Biochemist: The target is a DHH family phosphoesterase from Tetragenococcus muriaticus.

Target sequence: MRYLLSSDLDSYLQMSELVARSEYVTKNIVVAVASQNEIYDNITASKAADTLLSMNDIEAAFVITKQREQEISINARSTGNINVQRIMEKLGGGGHFSNAATQIKDKSVENVRKMLINELKQLNEKE

Starting minibinder: QSRAERLRLQARTLYLEFRQFVDEVRRNEEDDGDDDGDYEEYYEAAIHFFKLFVKLAIRALRAA

A model of the two together, with the target as the first chain:
């Protein structure tokens, strides 16, 4: 298989698109929702979450992408003040305190966004 | 125009320039095959575009 420089550069364009699609859910949490029509690899989605987390006031970032047909992924990162592992576990995934993920079958990116927002609202209401 | 709108327009302009750059790299790969000349400079340019885009997008998000 031939290595192409343009393929590596496309990853930067995809990360740029994910950043542009980001929105605050609360003052310190952002969520980015990719187009349903594009497939992302896990590395690109994870790097987008890391990029969002580099913002001074962001404590957690969630990136929602389709990475396989009929499966939506959430890549979650935090600065260590928000337990993203518990949030991902409530959606059927897991990981570590500041680095977690979930995969949800047979849902659209918009459905998964609504599921995530609902979990984040419940966390905020307990606080 | 609001500050957030101005920043979003700047970010979109930069994104389109970035996409044109990547398309130019792709066309050169198709015409000349595996040319290895200035790959490091191409990566440096892409990283520069990306970092500048992120800065603008974050400022727009904060201004909204």
């Amino acid at each position: 298989m031939r290595y192409l420089l343009s393929s590596d550069l496309d990853s930067y364009l995809q990360m740029s698109e994910l950043v542009a699609r980001s929105e605050y859910v609360t003052k310190n949490i952002v969520v980015a929702v990719a187009s349903q029509n594009e497939i992302y690899d896990n590395i690109t989605a994870s790097k987008a979450a890391d990029t969002l987390l580099s913002m001074n006031d962001i404590e957690a970032a969630f990136v929602i992408t389709k990475q396989r047909e009929q499966e939506i992924s959430i890549n979650a990162r935090s600065t260590g003040n928000i337990n993203v592992q518990r949030i991902m576990e409530k959606l059927g995934g897991g990981g570590h305190f500041s680095n977690a993920a979930t995969q949800i079958k047979d849902k659209s990116v918009e459905n998964v966004r609504k599921m995530l927002i609902n979990e984040l609202k419940q966390l905020n209401e307990k606080e | 125009q609001s500050r957030a709108e101005r920043l979003r327009l700047q970010a979109r302009t930069l994104y389109l320039e970035f996409r044109q750059f990547v398309d130019e790299v792709r066309r050169n790969e198709e015409d000349d095959g595996d040319d290895d000349g200035d790959y490091e400079e191409y990566y440096e340019a892409a990283i520069h575009f990306f970092k500048l885009f992120v800065k603008l997008a974050i400022r727009a998000l904060r201004a909204a």

Structural biologist: All structures and effects on binding here come from a prediction model, not from laboratory measurement.

Biochemist: What happens with phenylalanine in place of the binder's Tyr15 and methionine in place of Lys51?

Structural biologist: That variant ranks far worse and cannot be placed reliably. Tyr15, on the first helix, lies against target Leu13, Ser16 and Glu17 and hydrogen-bonds to Glu17, which phenylalanine's ring cannot do. Lys51, on the second helix, has no lasting contact. Either replacement could be responsible.

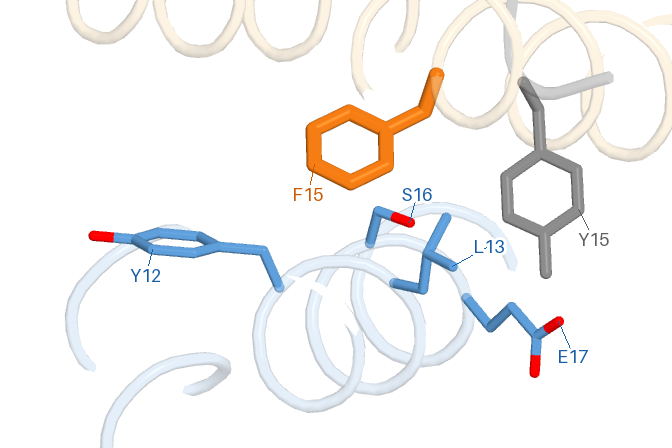
Phenylalanine in place of Tyr15 near target Leu13, Ser16 and Glu17, with the old side chain gray, the new orange and the target blue. Dashes in these pictures mark polar contacts in a single prediction; some don't hold up in repeat predictions, and the text doesn't count them.

Biochemist: And valine in place of Ala46, with tyrosine in place of Phe50?

Structural biologist: It ranks far worse. On the second helix, Val46 reaches beyond target Leu9 to Leu4 and Tyr12, while the ring at 50 keeps target Tyr12 and Met15 but loses Ser16 and Thr51. The binder shifts, perhaps pushed by the branched valine.

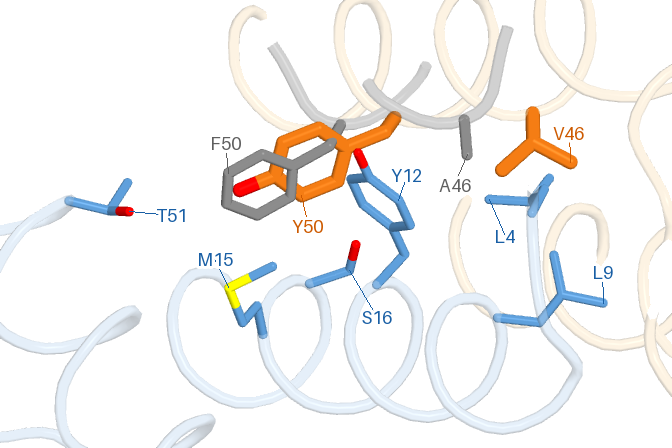
Valine in place of Ala46 and tyrosine in place of Phe50, with target Leu9, Tyr12, Met15 and Thr51.

Biochemist: What about phenylalanine in place of Tyr15 and alanine in place of Val54?

Structural biologist: Far worse in rank, with no dependable placement. Val54, on the second helix, meets target Val19 and Thr51. Shrinking it while removing Tyr15's hydroxyl may leave this design too little grip.

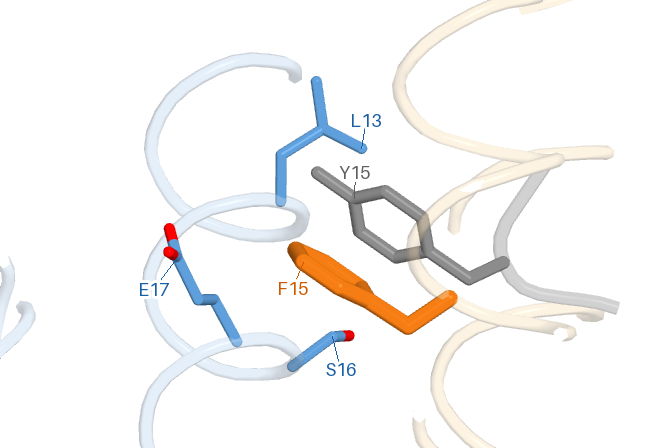
Phenylalanine in place of Tyr15, with target Leu13, Ser16 and Glu17.

Biochemist: Suppose we take lysine in place of Arg19 and valine in place of Ala46?

Structural biologist: The pair ranks worse. Arg19 rests on target Leu13, which lysine only grazes. Val46 again adds target Leu4 and Tyr12, and again the binder shifts, drawing its Val25 off target Leu5. I suspect crowding at 46.

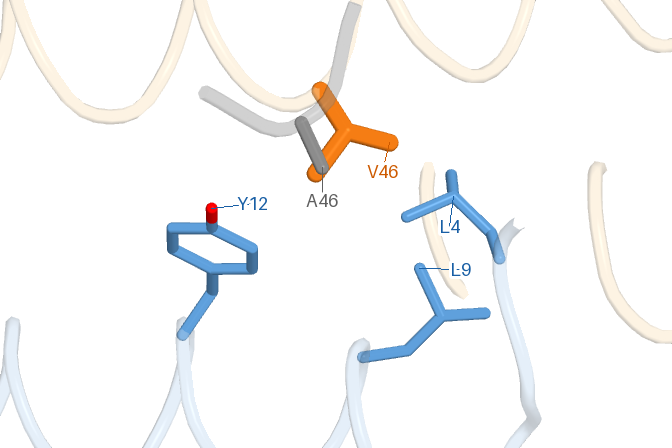
Valine in place of Ala46, with target Leu4, Leu9 and Tyr12.

Biochemist: How about glutamate in place of Phe18 and tyrosine in place of Phe53?

Structural biologist: This ranks far worse, and its position is uncertain. Phe18 covers target Tyr12 and Leu13, a greasy patch where a charge is probably costly. Phe53 meets target Ser16 and Ala20, where an added hydroxyl might also hurt.

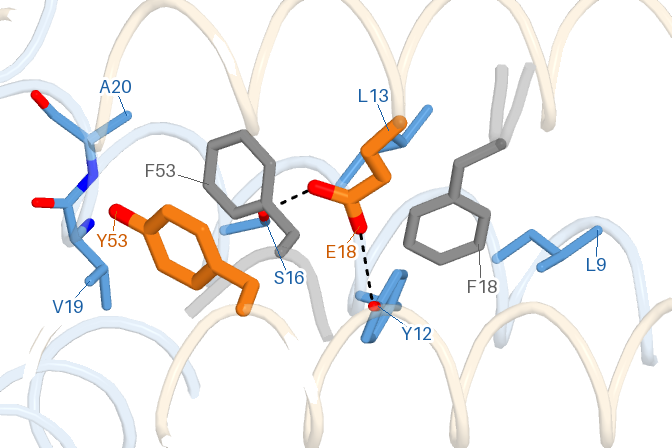
Glutamate in place of Phe18 and tyrosine in place of Phe53, with target Tyr12, Leu13, Ser16 and Ala20.

Biochemist: And lysine in place of Arg19, with isoleucine in place of Val25?

Structural biologist: It too ranks far worse, without a trustworthy complex. Val25, on the first helix, fits against target Leu5 and Ser6. Isoleucine may be too large there, or lysine may cover target Leu13 poorly.

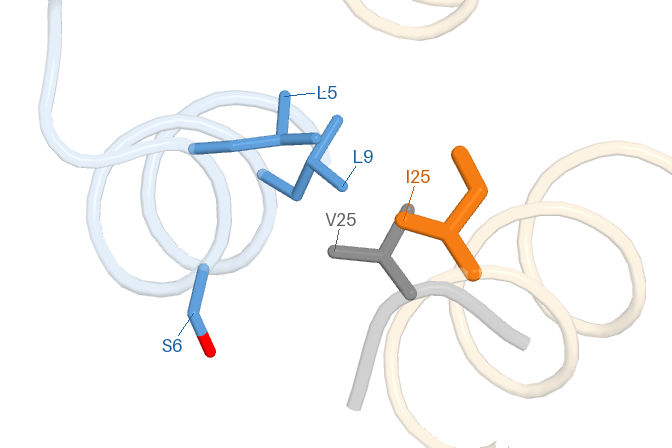
Isoleucine in place of Val25, with target Leu5, Ser6 and Leu9.

Biochemist: What of tryptophan in place of Ile47 and tyrosine in place of Phe53?

Structural biologist: The ranking is far worse, and the model cannot settle on an arrangement. Ile47 leans on target Tyr12, where tryptophan's bulk may not fit. However, Tyr53 also appeared in an earlier variant that fared badly.

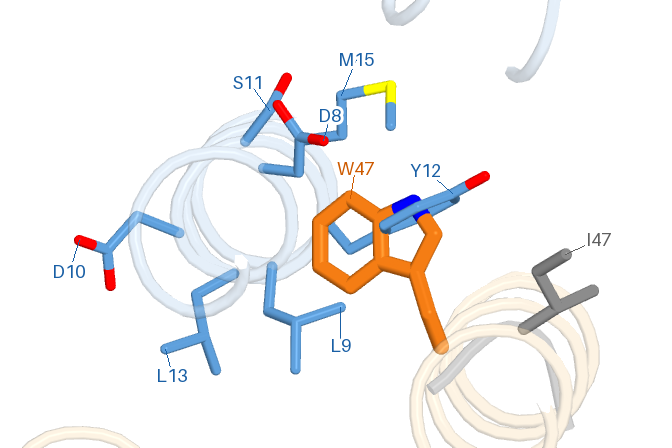
Tryptophan in place of Ile47 near target Tyr12, with the variant laid onto the earlier design's pose.

Biochemist: Leucine in place of Glu29, with alanine in place of Leu52?

Structural biologist: That ranks far worse, with no convincing placement. Glu29 hydrogen-bonds to the backbone of target Leu5 and Ser6 and to Ser6's side chain, apparently capping the start of a helix. Leucine cannot do that. Leu52 makes no regular target contact but might support the binder's fold.

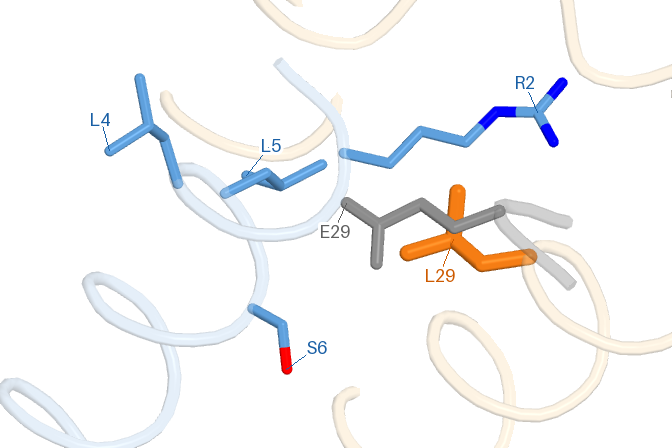
Leucine in place of Glu29, with target Leu4, Leu5 and Ser6.

Biochemist: What follows from leucine in place of Arg26 and glutamate in place of Ile58?

Structural biologist: The rank is about the same, so the starting sequence remains the working design. Leu26 still touches target Ser6 but forfeits the salt bridge to Asp10. Glu58 stays against target Met55 and adds a hydrogen bond to Asn56's backbone. Gains and losses may cancel.

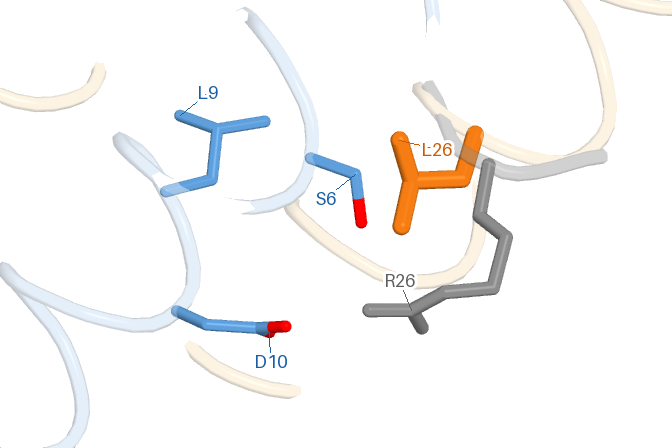
Leucine in place of Arg26, with target Ser6, Leu9 and Asp10.

Biochemist: And tyrosine in place of Phe50, with valine in place of Ala57?

Structural biologist: This ranks far better and becomes the working design. Tyr50 retains phenylalanine's contacts with target Tyr12, Met15, Ser16 and Thr51, and adds a hydrogen bond to Thr51. Further along the helix, Ala57 only skimmed target Val19, whereas valine nestles against Val19 and Ala20. Both plausibly help. Tyr50 fared badly alongside Val46, so its value seems to depend on its company.

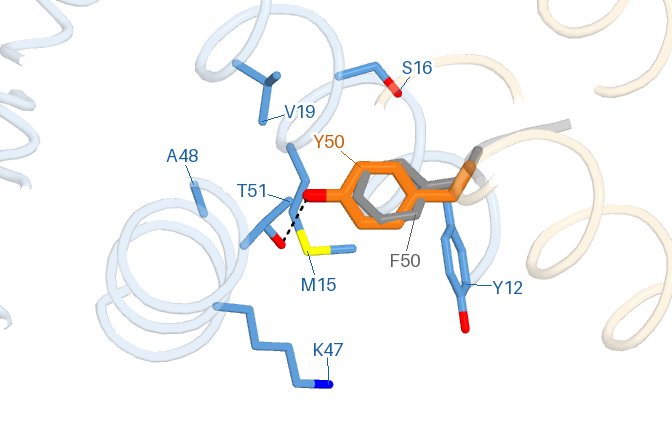
Tyrosine in place of Phe50, with target Tyr12, Met15, Ser16 and Thr51.

Biochemist: On that design, what about phenylalanine in place of Tyr15 and alanine in place of Val54?

Structural biologist: Now the pair ranks about level, and is not kept. Phe15 preserves the ring's contacts without the hydrogen bond to target Glu17. Ala54 only brushes target Val19, Thr51 and Met55, while the binder's Tyr50 reaches Val19. Perhaps Tyr50 and Val57 let the interface absorb losses it previously could not.

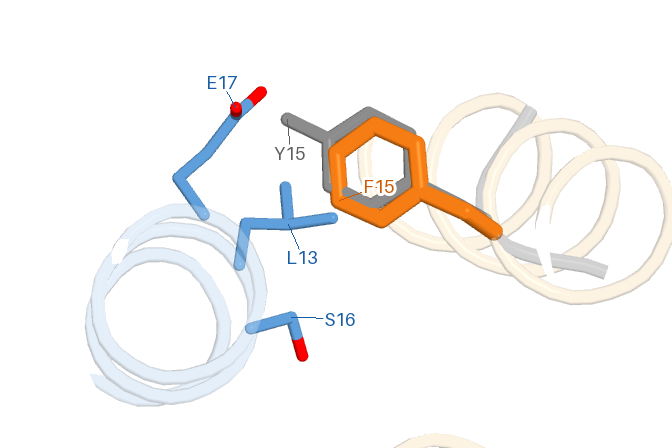
Phenylalanine in place of Tyr15, with target Leu13, Ser16 and Glu17.

Biochemist: Tyrosine in place of Phe18, with methionine in place of Asp35?

Structural biologist: The variant ranks far worse. Tyr18 keeps target Leu9 and Leu13, adds Tyr12 and hydrogen-bonds to Leu9's backbone. Neither residue at 35, in the binder's loop, holds the target. The contacts don't explain the drop, though burying a polar group at 18 may be costly.

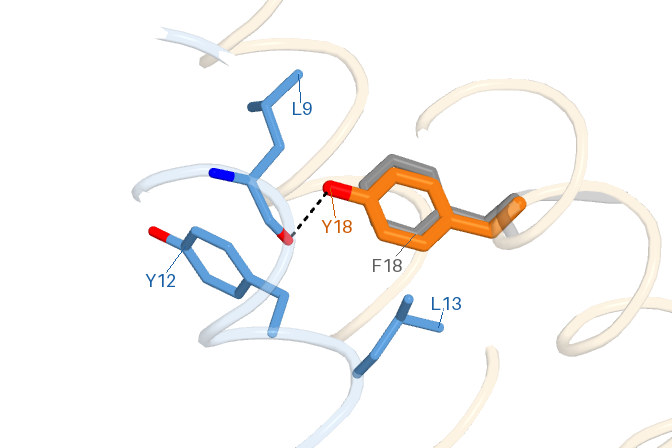
Tyrosine in place of Phe18, with target Leu9, Tyr12 and Leu13.

Biochemist: What about glutamine in place of Arg8 and histidine in place of Arg62?

Structural biologist: Its rank is essentially unchanged, and the working design stays. Gln8 loses a faint touch on target Ala20. Near the binder's end, His62 trades a salt bridge with target Asp57 for a hydrogen bond to Tyr24, suggesting this edge accepts different polar partners.

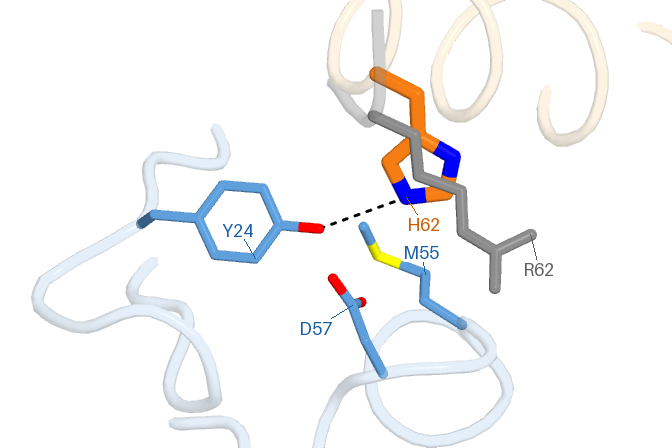
Histidine in place of Arg62, with target Tyr24, Met55 and Asp57.

Biochemist: And proline in place of Asp35, with alanine in place of Val54?

Structural biologist: It ranks better, and both replacements carry forward. Pro35 touches target Leu5, which aspartate did not, and may stiffen the loop. Ala54 again has only light contact with target Val19, Thr51 and Met55, possibly making room as the binder's Tyr50 reaches Val19. The binder's Arg62 also gains contact and a hydrogen bond with target Tyr24. Neither replacement can take sole credit.

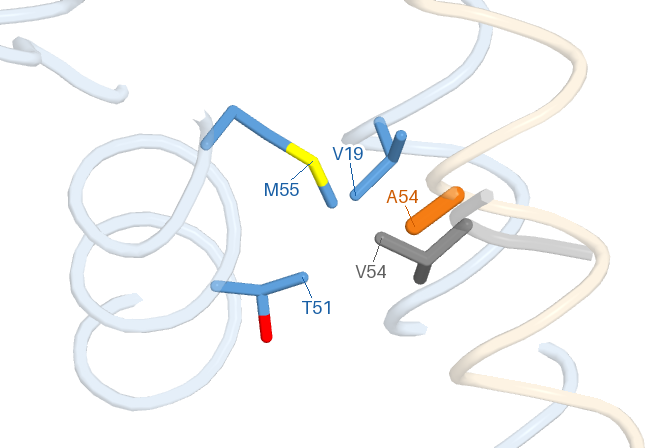
Alanine in place of Val54, with target Val19, Thr51 and Met55.

Biochemist: How does it go with tyrosine in place of Val57 and leucine in place of Arg62?

Structural biologist: It ranks far worse, with no reliable fit. Tyrosine may overfill valine's spot against target Val19 and Ala20, and leucine cannot reproduce arginine's hydrogen bonds to target Tyr24 and the Asn56 backbone.

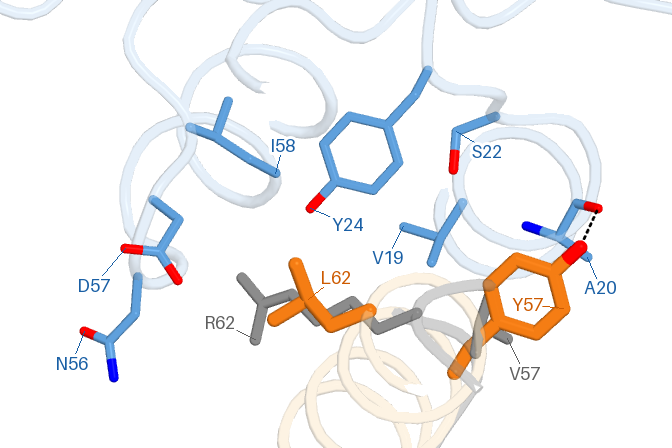
Tyrosine in place of Val57 and leucine in place of Arg62, with target Val19, Ala20, Tyr24 and Asn56.

Biochemist: And valine in place of Ala46, with histidine in place of Ile47?

Structural biologist: Far worse in rank, and the placement is doubtful. Both original residues lie against target Tyr12. Valine may crowd that ring, and histidine offers it a more polar neighbour than isoleucine.

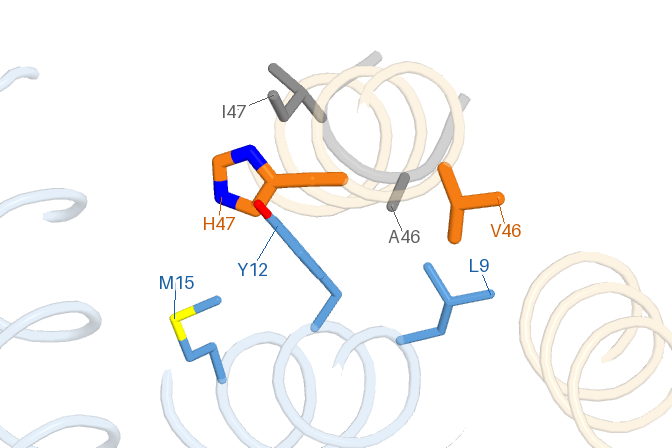
Valine in place of Ala46 and histidine in place of Ile47 near target Tyr12, with the variant laid onto the earlier design's pose.

Biochemist: Which design comes out best overall?

Structural biologist: The one carrying Pro35, Tyr50, Ala54 and Val57. It ranks far better than the start, with a confidently predicted interface.

Its sequence: QSRAERLRLQARTLYLEFRQFVDEVRRNEEDDGDPDGDYEEYYEAAIHFYKLFAKLVIRALRAA

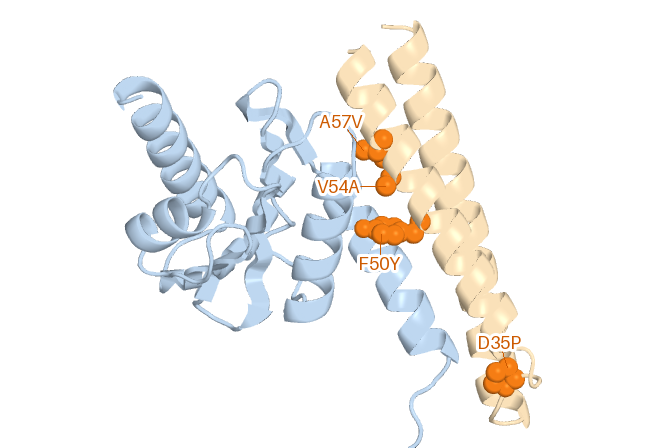
The final complex, with the target pale blue, the binder pale orange and side chains that differ from the start as orange spheres.

Biochemist: So what does this target want from a binder?

Structural biologist: The predictions favor close-fitting, largely nonpolar cover of its helical face. The binder's Tyr15, Phe18, Arg19 and Val22 gather around target Leu13, while Val25, Pro35, Tyr39, Tyr42 and Tyr43 surround target Leu5. Small Ala46 and aliphatic Ile47 suit target Tyr12, and Phe53 and a modest valine at 57 suit the patch at target Ala20. With that valine and Tyr50 present, position 54 can be small.

They also favor well-placed polar groups: binder Glu29 at the backbone of target Leu5 and Ser6, binder Tyr43 at target Asp8, binder Tyr50 at target Thr51, and a hydrogen-bonding side chain at 62 near target Tyr24.

They disfavor extra bulk at binder positions 25, 46, 47 and 57, polar groups on 18 or 53, lysine at 19, and leucine at 29 or 62. Every replacement came paired with another, so each of these warnings is an inference.